Nanobody substitutions against a tail assembly chaperone

Target, a tail assembly chaperone: MAKSFKIQLNPTFQSAVEIPRVGGDPMRVTFTFKAFDRLAMARIFDKWKEQGEEMLKQMREDTENDNPWSMEKLTTKEIELQASQLKDVVDGWGFSDEFNDENIEALVGTAVSVTDAIMEQYHEAYARARKGN

Starting nanobody, numbered sequentially rather than by an antibody scheme: EVQLQASGGGFVQPGGSLRLSCAASGAIKNPYFTGWFRQAPGKEREFVSAIFLDGKISHYYADSVKGRFTISRDNSKNTVYLQMNSLRAEDTATYYCAWLGQNRNGIPTVYWGQGTQVTVSS

Backbone model:
């Protein structure tokens, strides 16, 4: 019996996500996620924290210059940021639409709960090793 | 899940006062921003007031409400208030609260409350 165990993670894993839909039933779509070890994942979280702080800095500077953000601008910036963050952890998906930056933003923009649904499934995979249970 | 509950709206005569409340149910990690927006019928939504919570706490007001409205926060109750004094007919609007913070997955998220109606009329 050759030594077949590896410490190295597989570069990706797949999991199904229940994507919420405005005006309809949720849609079950398989996502391909990037697998990161603990230090790589910590670096990603640090990056996301810095991105959030930069968004707030821009809001404050604009407000101080008498240009407070509208609800539309705030929502637009949220969608852009969340789409960028999904690209850090998602490698592909089971939608018929091409996996690219424009379609990721379009997906995030369809409903406020979409990004959270995706990220809850990603987080759950790390928290419980679902495949082994 | 975090949800915002806005309350305290109502009908008031010009010169009167109202206090709006926006309570968060659930924990919001590291809130950066809390604020109020409003929309009058047939008009665009506009910024009213905000508290920025990054480092030094800062309070901001739209010119139209300066000196009449006061935004405040009670951390122990996870609630933001808008004290509205010297109300005018032009303050009639639906008022929306918003919070920006990281959710439990580390994703910066804007949380919106449902609106609460303020009507200022004689």
């Amino acid at each position: 019996m050759a030594k077949s165990f590896k410490i190295q993670l597989n570069p990706t894993f797949q999991s199904a996500v229940e994507i919420p839909r405005v005006g309809g039933d949720p849609m079950r779509v398989t996502f391909t996620f990037k697998a990161f070890d603990r230090l790589a994942m910590a670096r990603i979280f640090d990056k996301w924290k810095e991105q959030g702080e930069e968004m707030l800095k821009q809001m404050r500077e604009d407000t101080e210059n008498d240009n407070p953000w509208s609800m539309e601008k705030l929502t637009t910036k949220e969608i852009e940021l969340q789409a960028s963050q999904l690209k850090d952890v998602v490698d592909g998906w089971g939608f018929s639409d091409e996996f690219n930056d424009e379609n990721i933003e379009a997906l995030v923009g369809t409903a406020v709960s979409v990004t959270d649904a995706i990220m809850e499934q990603y987080h759950e995979a790390y928290a419980r090793a679902r495949k082994g249970n | 899940e975090v949800q915002l509950q806005a309350s305290g709206g109502g009908f008031v005569q010009p010169g009167g006062s109202l206090r709006l409340s926006c309570a968060a149910s659930g924990a919001i990690k590291n809130p950066y921003f809390t604020g109020w927006f409003r929309q009058a019928p047939g008009k665009e939504r506009e910024f009213v007031s905000a508290i920025f919570l990054d480092g030094k706490i800062s309070h901001y007001y739209a010119d139209s409400v300066k000196g009449r409205f006061t935004i405040s926060r009670d951390n122990s109750k996870n609630t933001v208030y808008l004290q509205m004094n010297s109300l005018r007919a032009e303050d009639t609007a639906t008022y929306y609260c918003a919070w920006l913070g990281q959710n439990r997955n580390g994703i910066p998220t804007v949380y919106w409350g449902q609106g609460t109606q303020v009507t200022v009329s004689s």

All structures and effects on binding described here are computed predictions, not experimental measurements.

1. Pro31Val leaves predicted binding essentially unchanged. Neither proline nor valine at this CDR1 position makes steady contact with the target, so the substitution has little to act on directly. The starting design remains the reference.

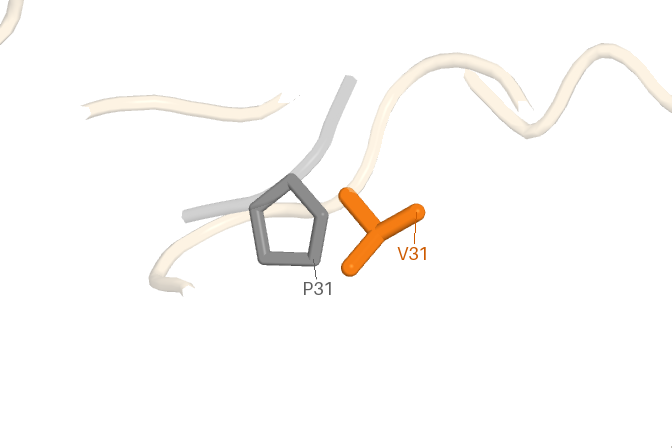
Pro31Val, with the old side chain in gray and the new in orange; target residues, blue in the close-ups, are too distant to appear here. Here and below, any dashes link polar atoms that lie close in one sampled model; the discussion ignores those that don't recur across predictions.

2. Phe33Leu/Pro108Lys is predicted to bind much more weakly. In the reference, Phe33 of CDR1 rests on target Met59, while Pro108 of CDR3 lies against target Leu81 and Gln85 and hydrogen-bonds through its backbone to Gln82. The mutant cannot be placed reliably on the target. A smaller side chain at 33 or a charge beside Leu81 could each be responsible.

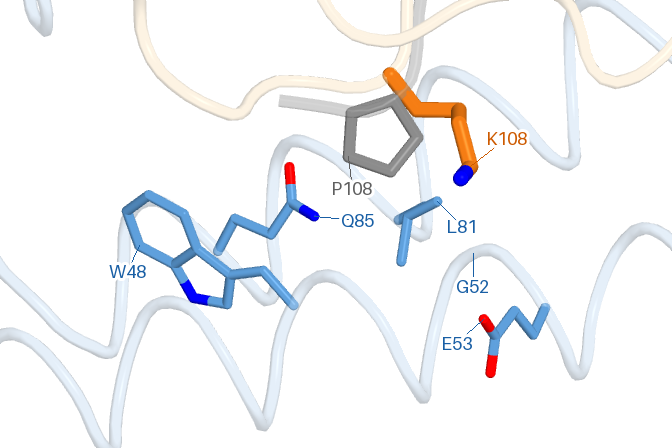
Pro108Lys with target Trp48, Gly52, Glu53, Leu81 and Gln85.

3. With Thr109His, the modelled interaction is about as strong as before. The CDR3 threonine only grazes target Glu78 and Gln82, whereas histidine hydrogen-bonds to them. Binder Asn105 meanwhile loses its bond to target Asp116, which may offset the gain. Thr109 stays.

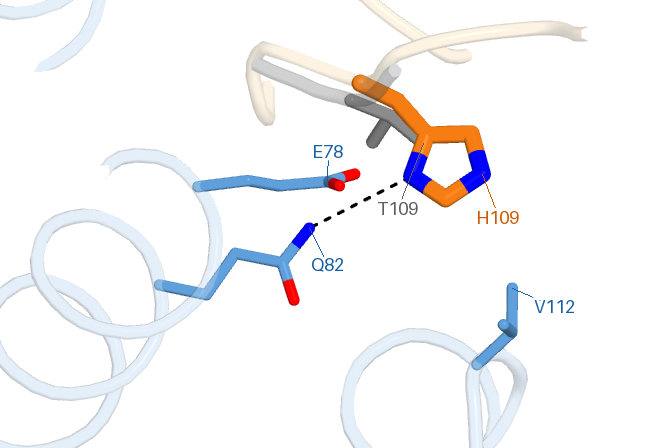
Thr109His with target Glu78, Gln82 and Val112.

4. Asp54Trp/Val110Arg is expected to reduce affinity sharply. Asp54 in CDR2 normally touches target Leu56 and forms a salt bridge with Arg60. Val110 in CDR3 sits against target Leu74 and Glu78, with a backbone hydrogen bond to the latter. Either bulky replacement might be hard to accommodate, but the model finds no dependable binding mode in which to check.

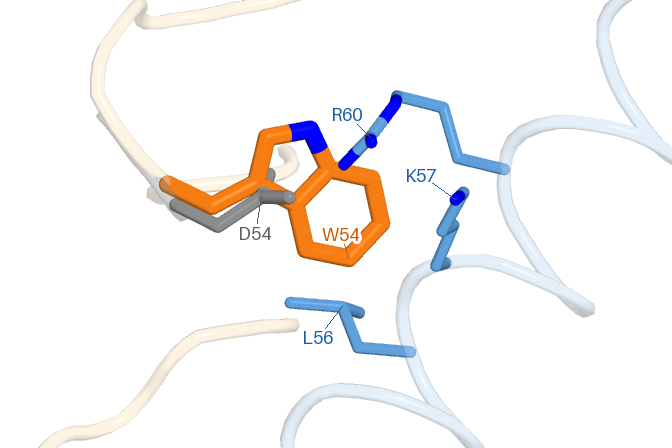
Asp54Trp, laid onto the reference pose, with target Leu56, Lys57 and Arg60.

5. Phe33Tyr/Pro108Tyr is predicted to stabilize the complex greatly. Tyr33 keeps the contact with target Met59. Tyr108 retains Leu81 and the backbone bond to Gln82, and gives up Gln85 to reach Gly52 on another target helix. Glycine leaves room on a helix surface, which plausibly suits a flat ring. Elsewhere some packing is lost, but binder Leu100 now meets target Met55 and Leu56, and binder Phe37 meets Leu74. Although the two substitutions cannot be weighed separately here, the mutant becomes the reference.

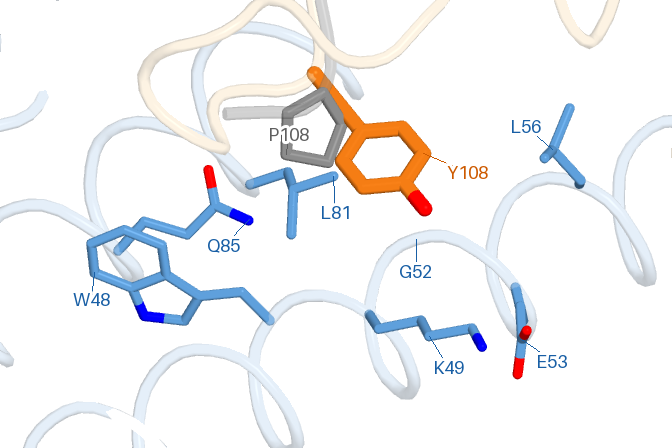
Pro108Tyr with nearby target residues, including Trp48, Gly52, Leu81 and Gln85.

6. Val110Ile makes no appreciable difference to predicted binding. Isoleucine preserves the packing and backbone bond at target Glu78 and recovers a contact with Leu74, while binder Thr109 loses a hydrogen bond to target Gln82. The extra carbon seems tolerated without being useful, and valine is kept.

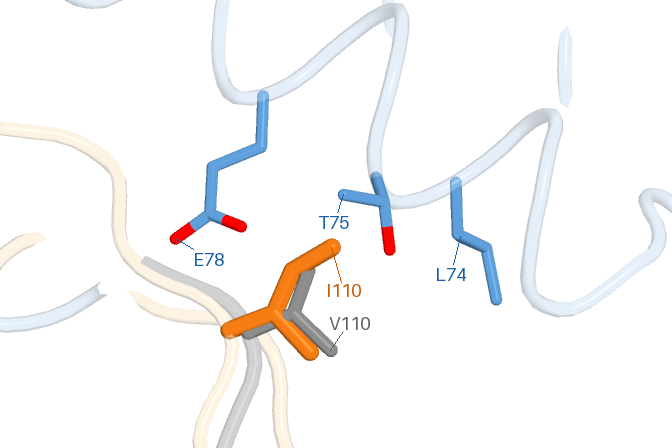
Val110Ile with target Leu74, Thr75 and Glu78.

7. Phe52Met/Tyr108Phe is predicted to bind more tightly. In CDR2, the flexible Met52 keeps the ring's contacts with target Met59, Arg60 and Thr63 and adds Leu56. Phe108 still covers target Gly52 and Leu81, but also engages Trp48, Gln51 and Gln85, and the backbones of binder residues 106 and 108 now hydrogen-bond to Gln85. Removing the hydroxyl may let the ring seat better, though the gain could come from either substitution. Both are carried forward.

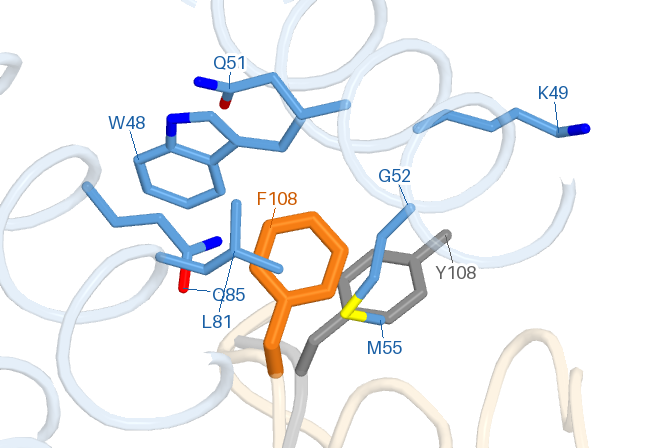
Tyr108Phe with nearby target residues, including Trp48, Gln51, Gly52, Leu81 and Gln85.

8. Thr109Tyr makes the modelled interaction weaker. Where threonine hardly reaches the target, tyrosine lies on Gln82 and hydrogen-bonds to the backbone of Asp116. However, binder Asn105 loses its own bond to Asp116, and binder Met52 loses target Leu56. As with histidine, new contacts at 109 seem to come at the expense of existing ones, here at a net cost.

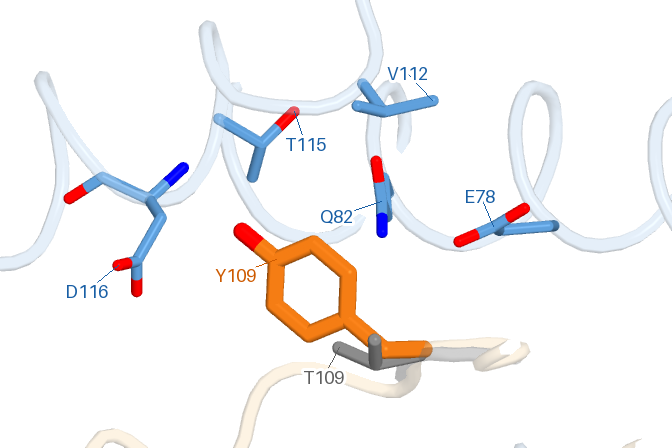
Thr109Tyr with target Glu78, Gln82, Val112, Thr115 and Asp116.

9. For Gln102Arg, predicted binding is reduced. This CDR3 glutamine skims target Trp48, Lys49 and Gln85. Arginine presses against Lys49, bringing like charges together, which is probably unfavorable. Binder Phe108 also loses target Trp48, and the backbone bond from binder Gly106 to Gln85 disappears.

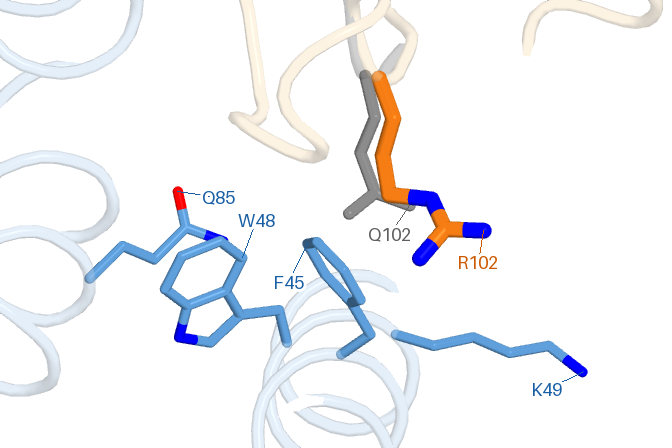
Gln102Arg with target Phe45, Trp48, Lys49 and Gln85.

10. Tyr32Glu/Ile107Asn is predicted to destabilize the complex severely. Tyr32 in CDR1 covers target Gly52 and Leu56, whereas glutamate only brushes Leu56. Ile107 in CDR3 nestles among target Trp48, Gln82, Gln85, Thr115 and Met119; asparagine keeps just the Thr115 contact and a hydrogen bond to Gln85. Both substitutions replace substantial packing with a polar group, so either could account for the loss.

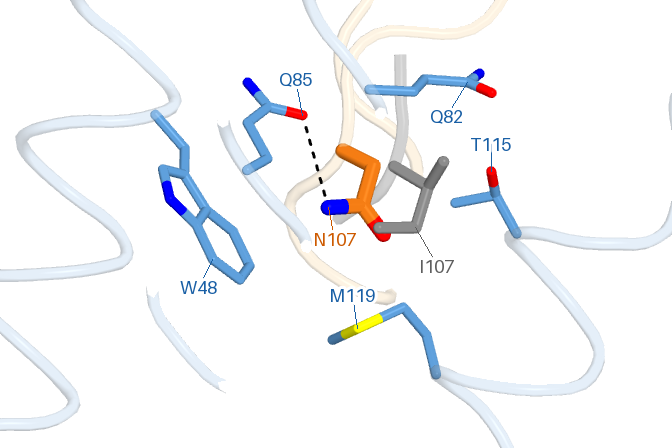
Ile107Asn with target Trp48, Gln82, Gln85, Thr115 and Met119.

11. Asp54Asn is expected to enhance affinity. The amide still touches target Leu56, but trades the salt bridge to Arg60 for a hydrogen bond. Arg60 also gains hydrogen bonds from binder Ser58 and the backbones of binder Met52 and Lys56. A neutral residue apparently lets more of CDR2 gather around the arginine, and may sit more comfortably beside the leucine. This mutant is the new reference.

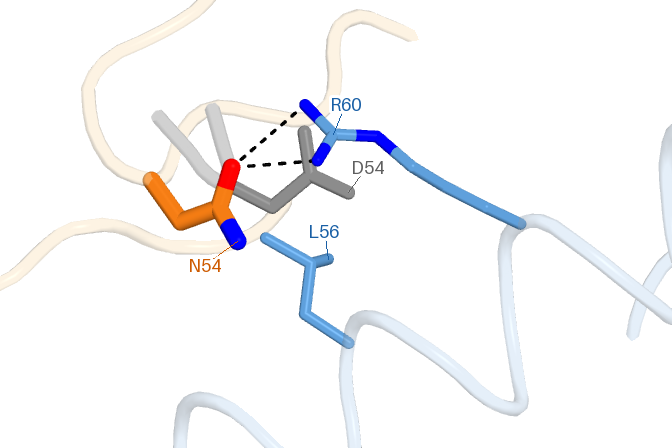
Asp54Asn with target Leu56 and Arg60.

12. Asn105Gly greatly reduces predicted binding. This CDR3 asparagine hydrogen-bonds to target Asp116 and Glu120, lies against Met119 and His123, and bonds to His123 through its backbone. Glycine makes only glancing contacts and probably loosens the loop too. Even in CDR1, Tyr32 loses target Gly52 and Met55, suggesting that Asn105 helps position the whole nanobody.

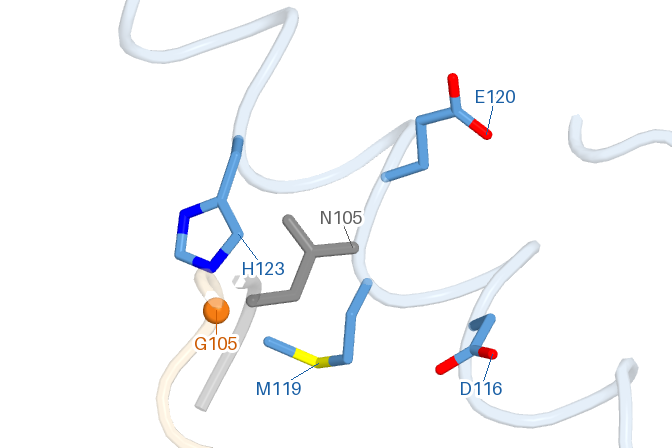
Asn105Gly with target Asp116, Met119, Glu120 and His123.

13. The Phe108Leu mutant is predicted to bind far more weakly. Leucine keeps target Leu81 and the backbone bonds to Gln82 and Gln85, and picks up Met55, but no longer packs against Trp48, Gln51, Gly52 or Gln85. Hydrophobicity alone seems insufficient here: the branched side chain cannot cover the surface that the ring spans.

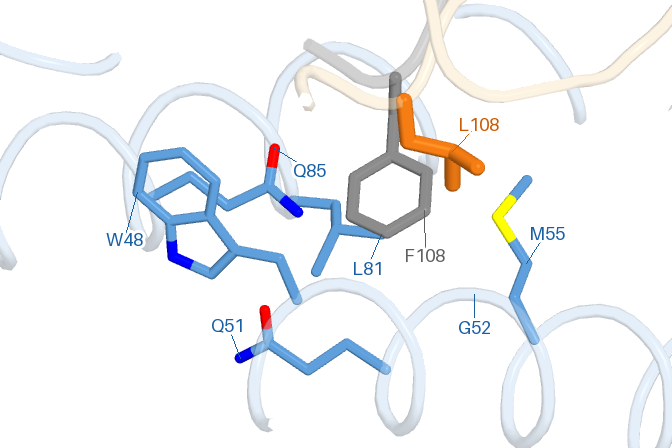
Phe108Leu with target Trp48, Gln51, Gly52, Met55, Leu81 and Gln85.

14. With Tyr32Asp/Leu100Phe, the modelled interaction gets much weaker. Tyr32 spreads over target Gly52, Met55 and Leu56, of which aspartate retains only Leu56. Phe100 in CDR3 simply contacts Met55, as leucine does, while binder Phe37 loses target Ser70 and Met71. An acid on this nonpolar patch is again a reasonable suspect, but neither substitution at 32 is tested alone.

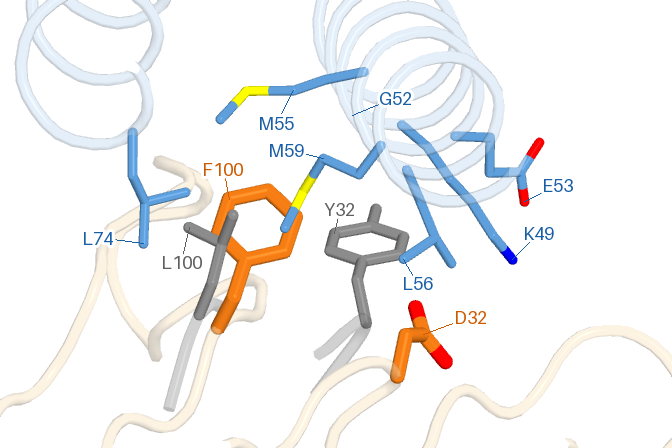
Tyr32Asp/Leu100Phe with nearby target residues, including Gly52, Met55, Leu56 and Met59.

15. Ser58Asp/Leu100Met is expected to lower affinity. In CDR2, Asp58 turns the serine's hydrogen bond with target Arg60 into a salt bridge, and Met100 extends beyond target Met55 to Met59 and Leu74. Both look like gains, yet the backbones of binder Met52 and Lys56 release Arg60. As at position 54, an acid may compete with that network, although the methionine could also be at fault.

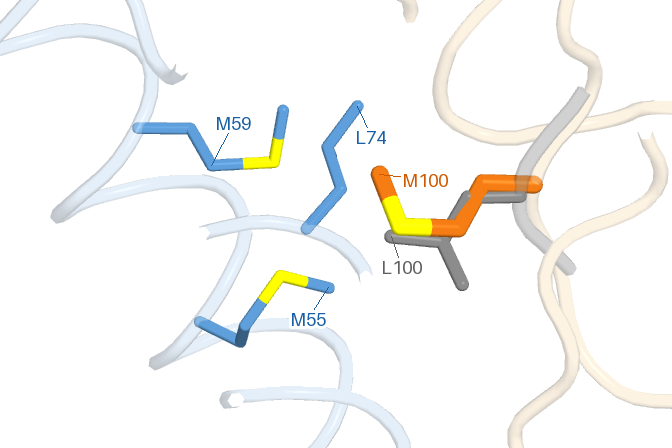
Leu100Met with target Met55, Met59 and Leu74.

16. Tyr33Phe, a return to the starting residue, is predicted to destabilize the complex. Tyrosine now touches both target Met59 and Leu74, while phenylalanine reaches only Met59. Binder Tyr32 also loses target Met55, and binder Phe37 loses Met71. The hydroxyl is evidently useful in this background, perhaps for its extra reach, since no hydrogen bond to the target explains its effect.

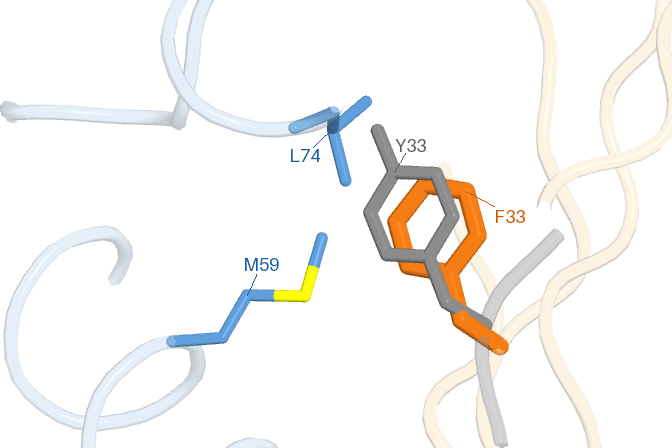
Tyr33Phe with target Met59 and Leu74.

17. Phe108Pro, also a reversion, is predicted to bind much more weakly. The ring that spans target Trp48, Gln51, Gly52, Leu81 and Gln85 is gone, and no trustworthy pose emerges. Together with the leucine mutant, this argues that the interface depends heavily on an aromatic side chain at 108.

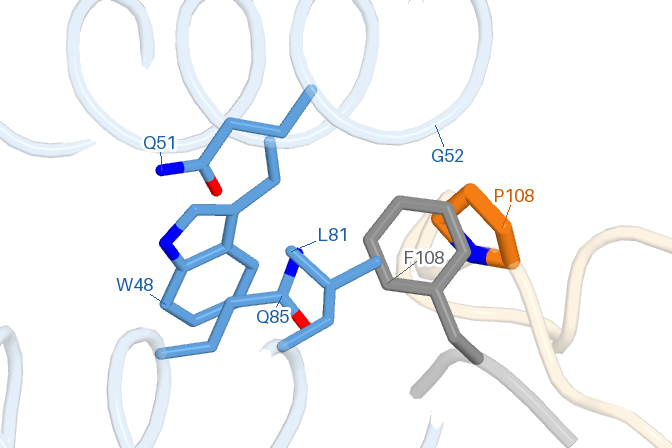
Phe108Pro with target Trp48, Gln51, Gly52, Leu81 and Gln85.

The best design overall is mutant 11, which carries Phe33Tyr/Phe52Met/Asp54Asn/Pro108Phe relative to the start. Its interface is modelled with confidence, and it is predicted to bind far more tightly than the starting nanobody.

Final sequence: EVQLQASGGGFVQPGGSLRLSCAASGAIKNPYYTGWFRQAPGKEREFVSAIMLNGKISHYYADSVKGRFTISRDNSKNTVYLQMNSLRAEDTATYYCAWLGQNRNGIFTVYWGQGTQVTVSS

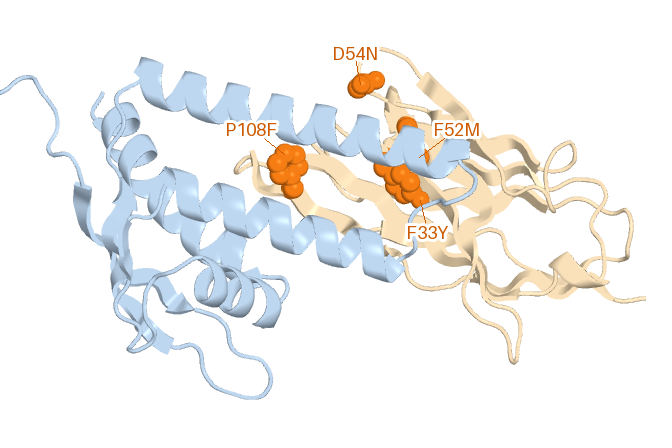
The final complex, with the target in pale blue, the nanobody in pale orange and the side chains that differ from the start as orange spheres.

Against this largely helical surface, the predictions most clearly favor two CDR3 anchors: an aromatic ring at 108, with phenylalanine spanning target Trp48, Gly52 and Leu81, and Asn105, bonding to target Asp116 and Glu120. In CDR1 they prefer tyrosine to phenylalanine at 33, against target Met59 and Leu74. In CDR2 they favor neutral Asn54, which joins Ser58 and the loop backbone around target Arg60.

Keeping Tyr32, the nonpolar Ile107 and Leu100, and Met52 also fits the predictions, although these positions change only in pairs. Valine and isoleucine serve about equally at 110. The binder's framework residues Phe37 and Trp112 cover target Met71 and Leu74 in the final model, but are untested.

The predictions disfavor shrinking 105 or 108, placing arginine at 102 beside target Lys49, and putting tyrosine at 109. Less certainly, they count against acids at 32 and 58, a polar residue at 107, and lysine at 108. An added contact, even a salt bridge, appears worthwhile only when the surrounding packing and hydrogen bonds survive it.